Editing a minibinder against an oyster C-type lectin domain

The target is a C-type lectin domain-containing protein from the oyster family, Ostreidae, possibly a single domain of it: MNWSQSFFQLALWACVTIVTTSYGQVVGDQCSSPWVQYRDSCYIFATGYPEDWTEAGSFCSRLGAKLAEIGSADENNFLRLHAFEINPEGHFWVGGTDVLVDGQWIWISSQEKIEYTDWGPGEPNGAIREGCLMLNGGKYHFHWNDANCHSLQSFICEKQLDLGGSPSVIG

The starting binder is a 64-residue helical miniprotein: MSIGHKIALAIADMIGNPEKVDEIKEEQKKELTPEQYEVFLEQYEKFKKTGELPPNLDDYLESL

The two are predicted to dock like this:
């Protein structure tokens, strides 16, 4: 008779321990490695295999993502800090372009006009006519630069967390 | 397209399509030498842990 109560008490303590650990980890990291979380989005900073802007977008699509689209100063600062941590001298494509509407910058995936900007000094200069957006590392501190879309660069992929769906854990 | 490029794309497809991982591994096993296949698997595990794409591997893969 006393043994059944002891088993229930041990099971309750085990459940409490598991729940406490899960709460801490779930709140702190809802993006699976290698994705890094910022708010409702997950990002991968793809280095080691530079691509032109179009191929970088295609690579992000294979990951189930898109080239990153930057809507706020806080998001921009997060991306700049992580780009610096990964490669202080790097250049990273993001999803901005002006090739669809002459002189007007849009985010290619959302089709939204770019309202928030972080252009580096004198940018965009328009000297090349090609209009793809990158974070410009090294002495430019990852402020924005317009670059030739055929240049081979690292890139940043973004996907949104599926807040309404449960991930399928198979295995 | 170089072998290093094809490996990077296969890794991206496996990350983006977890249900296809076994299929993609079998395809790479048929197309790569055994030594190159081991490099492919190592780079896949590294990418899952770190998000680092393989560096230019073509010189290394050709040495195998």
């Amino acid at each position: 008779m006393n043994w059944s109560q002891s088993f229930f008490q041990l099971a309750l303590w085990a459940c409490v321990t598991i729940v406490t650990t899960s709460y801490g980890q779930v709140v702190g990291d809802q993006c699976s490695s290698p994705w890094v979380q910022y708010r409702d989005s997950c990002y991968i900073f793809a280095t080691g295999y530079p691509e032109d802007w179009t191929e970088a977008g295609s690579f992000c699509s294979r990951l189930g993502a898109k080239l990153a689209e930057i809507g706020s100063a806080d998001e921009n600062n997060f991306l700049r800090l992580h780009a610096f941590e990964i490669n202080p001298e790097g250049h990273f494509w993001v999803g901005g372009t002006d090739v669809l509407v002459d002189g007007q910058w849009i985010w290619i995936s959302s089709q939204e006009k770019i309202e928030y900007t972080d252009w580096g000094p004198g940018e965009p200069n328009g000297a090349i006519r090609e209009g793809c957006l990158m974070l410009n590392g090294g002495k430019y501190h990852f402020h924005w630069n317009d670059a030739n879309c055929h240049s081979l660069q690292s890139f940043i992929c973004e996907k949104q967390l599926d807040l309404g769906g449960s991930p399928s854990v198979i295995g | 397209m170089s072998i290093g490029h094809k490996i990077a794309l296969a890794i991206a497809d496996m990350i983006g399509n977890p249900e296809k991982v076994d299929e993609i591994k079998e395809e790479q096993k048929k197309e790569l030498t055994p030594e190159q296949y081991e490099v492919f698997l190592e780079q896949y595990e590294k990418f899952k842990k770190t998000g680092e794409l393989p560096p230019n591997l073509d010189d290394y893969l050709e040495s195998l």

The site spans a target helix carrying F59, R62 and L63, a strand carrying I44 and A46, and loops carrying S33 and Y49. From the binder's first helix, H5 and A8 meet target Y49, while L9, A12, D13 and I15 lie along the target helix. Binder F47, in the third helix, rests on target I44 and L63, the backbone of binder K48 and K49 hydrogen-bonds to target S33, and binder loop residue L53 lies against target A46, Y49 and F59.

All structures and binding effects here are model predictions, not experimental findings. Each variant is made from, and compared with, the best design so far, called the parent. Edits always refer to the binder.

1. In the modelled complex, the L9I+D13E variant is predicted to bind less favorably than the parent. In the parent's first helix, L9 lies against target F59 and R62, and D13 forms a salt bridge with that arginine. Isoleucine branches closer to the backbone, and glutamate carries the same charge farther out. Either could upset the fit, but the variant has no reliable pose to show how.

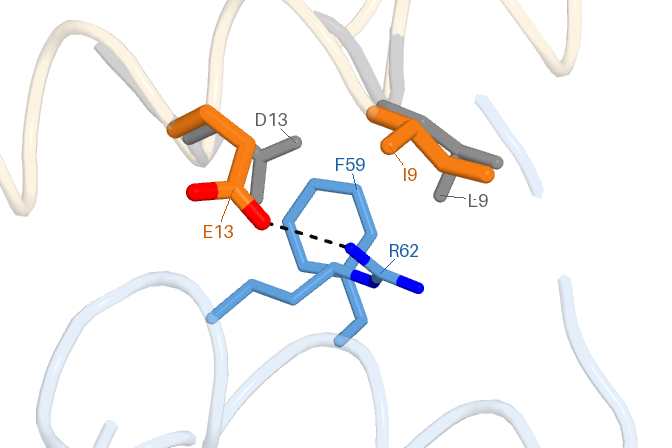
L9I+D13E beside target F59 and R62, with old side chains gray, new ones orange and target residues blue. Throughout, dashed lines are the polar contacts of just the one model drawn; only those that persist from model to model count as bonds in the text.

2. The model suggests that G51I, placed in the parent, is unfavorable to binding. G51 sits in the loop after the third helix and just grazes target P34, I44 and F45. The variant cannot be placed with confidence. Isoleucine may be too bulky here, or the loop may need a backbone conformation that comes easily only to glycine.

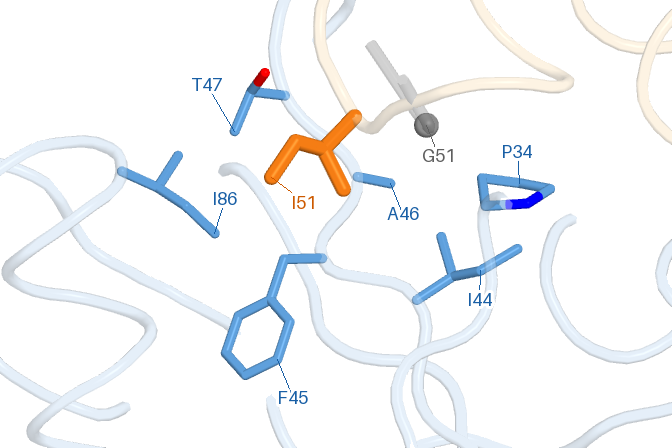
G51I with target P34, I44, F45, A46, T47 and I86.

3. Once A12N is introduced, the predicted interaction weakens sharply. The methyl group of A12 points from the first helix onto target F59 and L63. No dependable pose emerges for the variant, but a larger, polar amide probably fits poorly against this close, nonpolar surface.

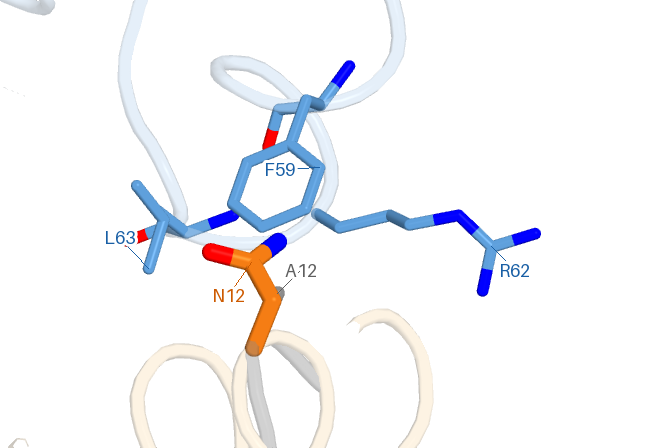
A12N laid onto the parent's pose, with target F59, R62 and L63.

4. The G16R variant is expected to lose affinity for the target. G16, at the end of the first helix, brushes target R62, L63 and G64. Arginine adds bulk and brings a positive charge near R62. Either might be the trouble, though the variant's position is too uncertain to tell.

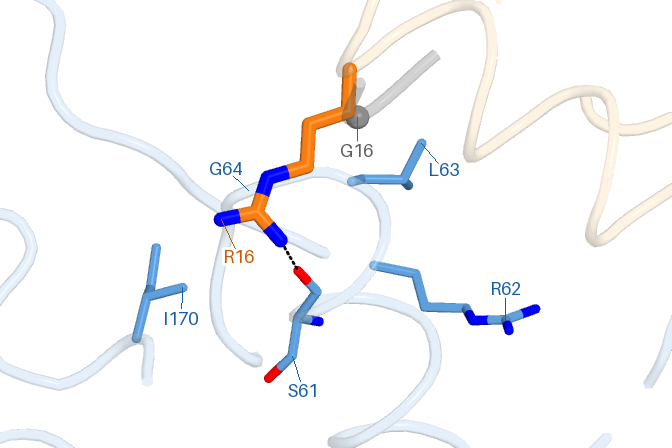
G16R with target S61, R62, L63, G64 and I170.

5. In the model, the E52Q change seems to help a great deal. E52, in the loop, has no lasting contact with the target, whereas Q52 hydrogen-bonds to target T47. The amide has nearly the shape of the carboxylate but is neutral and can donate hydrogen bonds, which plausibly lets it settle against the target strand. E52Q is carried forward.

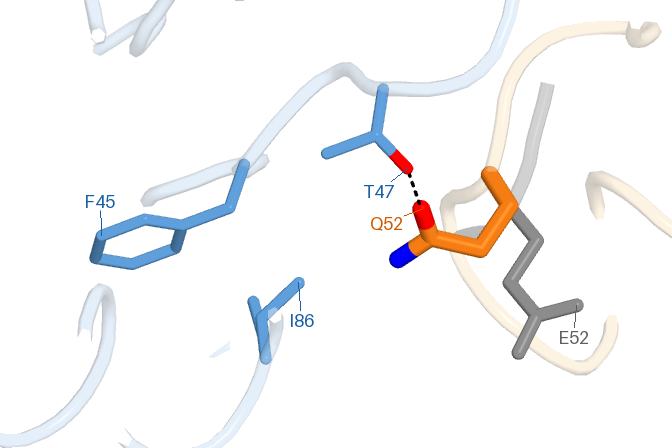
E52Q with target F45, T47 and I86.

6. The L53F variant is computed to bind about as favorably as the parent. In this parent, L53 leans on target Y49 and makes a backbone-to-backbone hydrogen bond with target T47. Phenylalanine keeps both and also reaches target G48 and F59. The ring is accommodated, but its wider contact brings no clear predicted gain, so the parent stays.

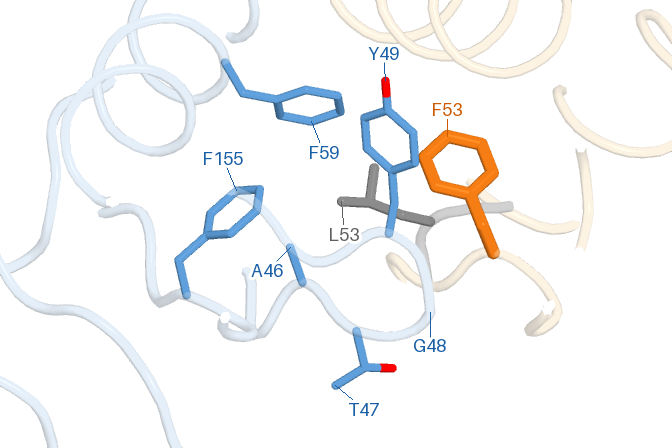
L53F with target A46, T47, G48, Y49, F59 and F155.

7. It seems from the model that L9V+T50A is strongly unfavorable to binding. L9 rests on target R62, while T50, at the end of the third helix, only skims target P34. The variant has no trustworthy pose. Valine, like the earlier isoleucine, is beta-branched and less suited to a helix than leucine, but neither was tried alone, and losing the T50 hydroxyl could also matter.

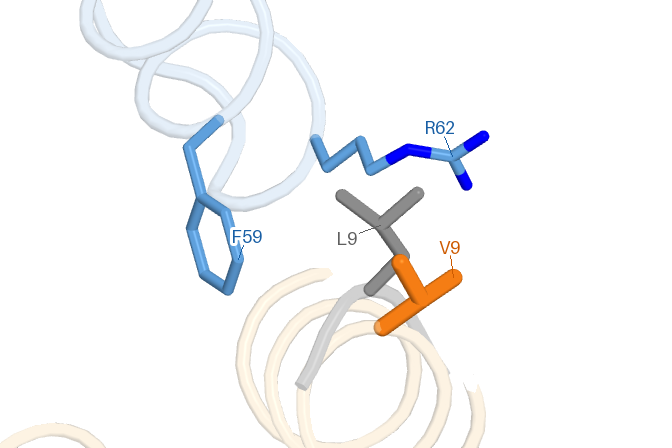
L9V with target F59 and R62.

8. With F47L introduced, the computed interaction becomes much weaker. Binder F47 lies against target L63 in this parent, and with leucine there the complex has no well-defined arrangement. Leucine is still hydrophobic, so the position probably depends on the size or flat face of the ring, whether for meeting the target or for supporting the binder's own helices.

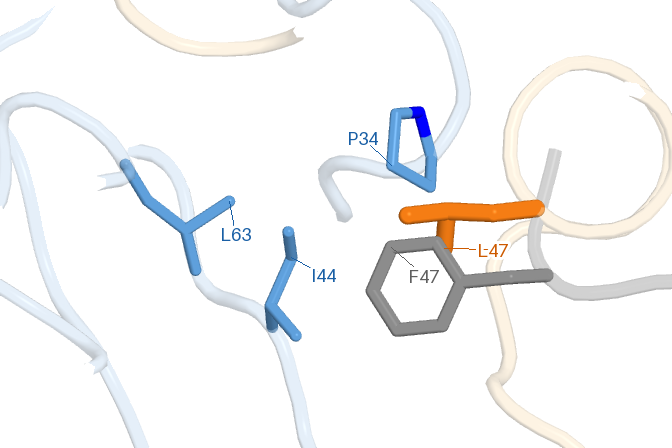
F47L with target P34, I44 and L63.

9. The L9N variant is predicted to gain affinity for the target. N9 lies against target R62 just as L9 does, so the contacts do not explain the gain. A small polar side chain may simply be more comfortable than leucine beside a charged arginine. L9N joins E52Q in the parent.

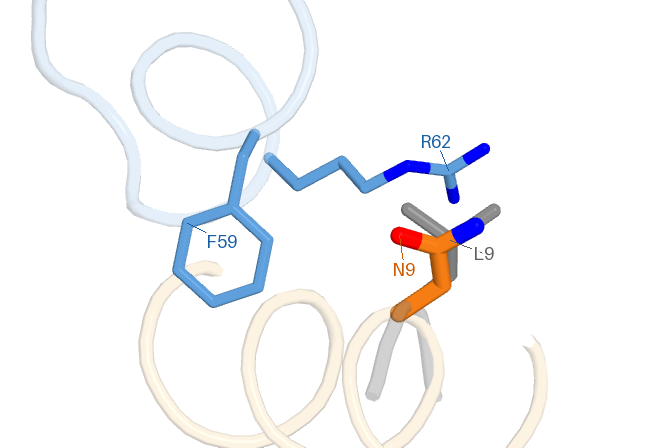
L9N with target F59 and R62.

10. The K49L+Q52P change seems to hurt predicted binding badly. Binder K49 makes only glancing contact with target S33 and P34, and L49 picks up a backbone hydrogen bond to S33. Meanwhile, the hydrogen bonds from Q52 to target T47 and the backbone of target F45 disappear, leaving proline hardly in contact. Proline has no hydrogen-bond donor and constrains the loop, making it the likelier cause, although the edits are not separated.

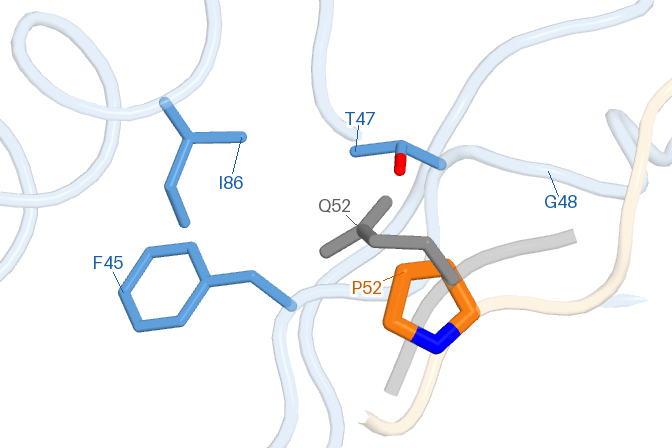
Q52P with target F45, T47, G48 and I86.

11. In complex with the target, the F47G variant is predicted to bind far less favorably than the parent. Binder F47 now spans target I44, F59 and L63, a hydrophobic patch where strand meets helix. Glycine removes the whole side chain and may loosen the third helix too. No convincing pose remains, consistent with the ring serving as an anchor.

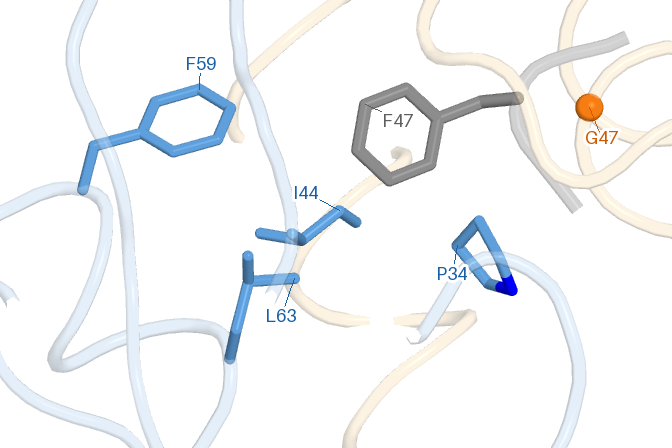
F47G with target P34, I44, F59 and L63.

12. According to the model, K49R+G51D is highly unfavorable to binding. In the parent, K49 is at the fringe of target S33 and P34, and G51 skirts target P34 and the strand from I44 to A46. The variant's placement is unresolved. Arginine preserves the lysine's charge, whereas aspartate puts a charged side chain where there was none. Given G51I, losing the glycine is the more plausible cause, though K49R is untested alone.

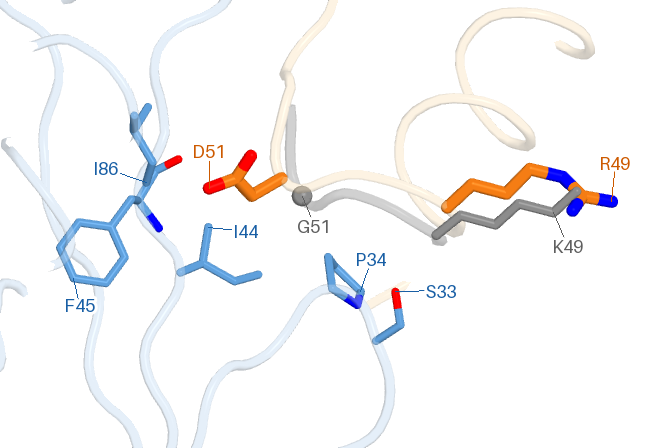
K49R+G51D with target S33, P34, I44, F45 and I86.

13. Once H5R+A8F is introduced, the modelled interaction weakens greatly. H5, early in the first helix, lies against target Y49 and hydrogen-bonds to both Y49 and E51. R5 trades these contacts for salt bridges with target E51 and E55, and F8 extends the alanine's contact with Y49 to target F59. Farther away, binder Q52 loses its bond to the backbone of target F45. The new contacts look attractive, but the larger side chains may together shift the binder out of its close fit.

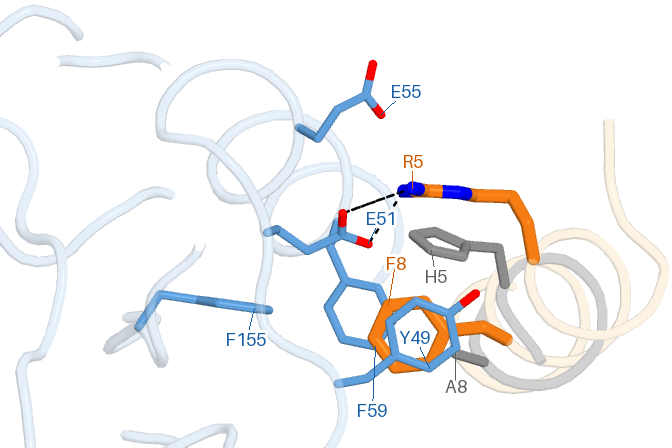
H5R+A8F with target Y49, E51, E55, F59 and F155.

14. The F47S variant is expected to lose much of its affinity. Serine puts a small hydroxyl where the ring covers target I44, F59 and L63, and the model finds no settled pose. Since leucine and glycine also fare poorly, the common problem appears to be loss of the aromatic ring more than polarity.

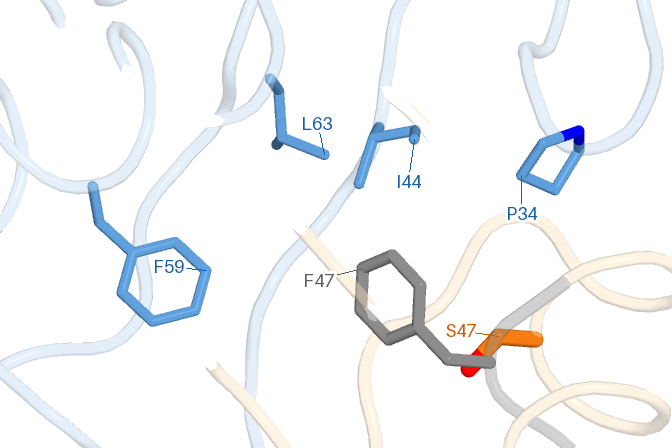
F47S with target P34, I44, F59 and L63.

15. The L53M change seems, in the model, to hurt considerably. L53 rests on target Y49, but methionine lies against target A46 and F59 instead, and neighboring binder Q52 loses its hydrogen bonds to target F45 and T47. Phenylalanine is tolerated here and keeps the Y49 contact, so size is unlikely to be the issue. The flexible methionine may let the loop slip away from the tyrosine.

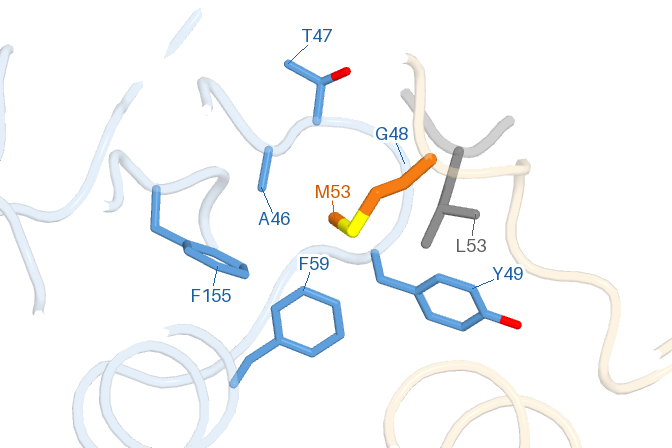
L53M with target A46, T47, G48, Y49, F59 and F155.

16. The A12W+G16I variant is computed to bind much less favorably than the parent. A12 is tucked against target F59, R62 and L63, and G16, a turn later, passes lightly over target R62 to G64. The variant yields no reliable pose. Both edits add hydrophobic bulk where the helices approach closely, and each position has already resisted a larger residue, so either or both could be crowding the interface.

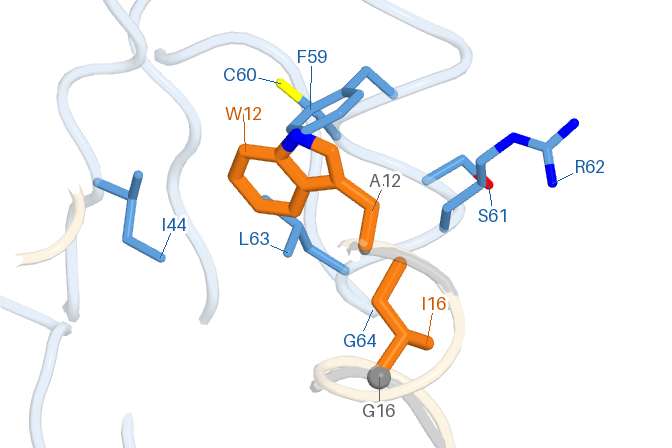
A12W+G16I laid onto the parent's pose, with target I44 and F59 through G64.

17. The model indicates that L53F+P54N, placed in the parent, is strongly favorable to binding. Where L53 rests only on target Y49, F53 lies against target G48, Y49 and F59 and makes a backbone-to-backbone hydrogen bond with target T47. N54, like P54, scarcely meets target G48. Elsewhere, binder S2 gains a hydrogen bond to target Y49 and binder H5 engages target E55, while binder F47 leaves target L63 and Q52 gives up its bonds to target F45 and T47. Removing the proline may free the loop to seat the ring. However, L53F alone was neutral in a parent lacking L9N, and P54N is untested alone, so the credit belongs to the pair. Both edits are carried forward.

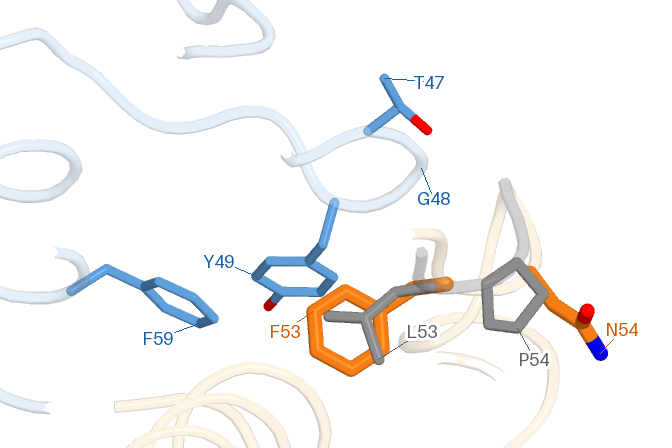
L53F+P54N with target T47, G48, Y49 and F59.

18. With A12D introduced, the predicted interaction falls off steeply. A12 still nestles against target F59, R62 and L63, and the variant has no dependable pose. Aspartate might in principle pair with R62, but it would also press a charge against nonpolar side chains. As with asparagine and tryptophan, the simplest reading is that there is little room beyond a methyl group.

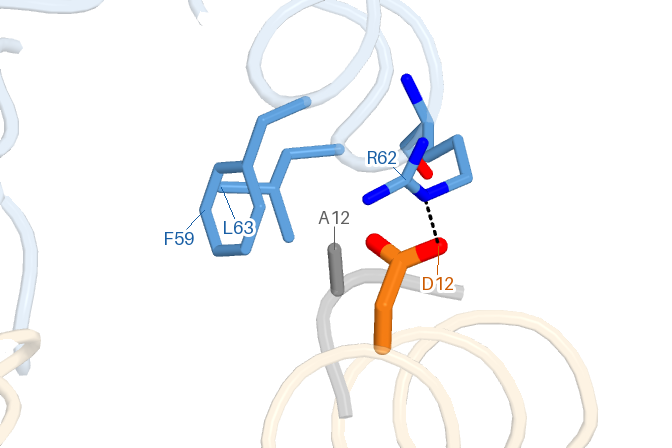
A12D with target F59, R62 and L63.

The best design overall is variant 17, which carries L9N+E52Q+L53F+P54N: MSIGHKIANAIADMIGNPEKVDEIKEEQKKELTPEQYEVFLEQYEKFKKTGQFNPNLDDYLESL

It is predicted to bind far better than the starting design, and its interface is modelled with confidence.

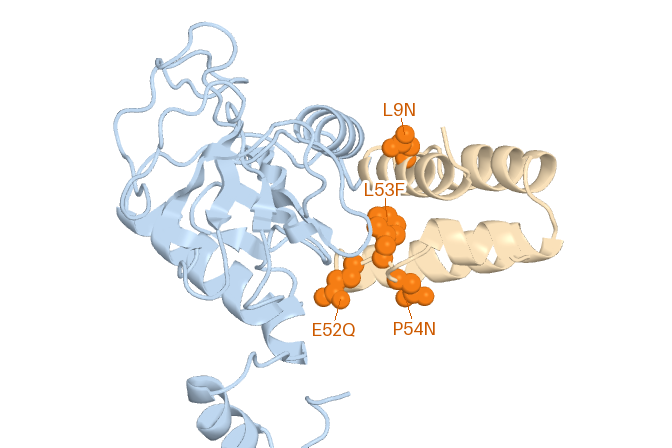
The whole final complex, with the target pale blue, the binder pale orange and side chains that differ from the start as orange spheres.

The predictions favor a binder that covers the target's hydrophobic patch with aromatic rings and small helix residues. Binder F47 lies on target I44 and F59, and every replacement tried is much worse. Binder F53, introduced together with N54, covers target G48, Y49 and F59. Position 12 is best left as alanine, close against target F59, R62 and L63, with binder I15 alongside on L63. Glycine is preferred at binder positions 16 and 51.

Around that center, the predictions favor well-placed polar groups. Target R62 takes a salt bridge from binder D13 and prefers asparagine to leucine at position 9. Target T47 pairs with the backbone of binder G51 and F53. Neutral glutamine is favored over glutamate at position 52, although its hydrogen bonds do not persist in the final complex. Binder H5 hydrogen-bonds to target Y49, E51 and E55, and that tyrosine is further enclosed by binder S2, A8, L57 and D58.

The models argue against added bulk or charge at binder positions 12, 16 and 51, losing the ring at 47, and methionine at 53. With less certainty, because they come only in pairs, they also disfavor beta-branched residues at 9, proline at 52, and enlarging 5 and 8 together, even when that creates new salt bridges.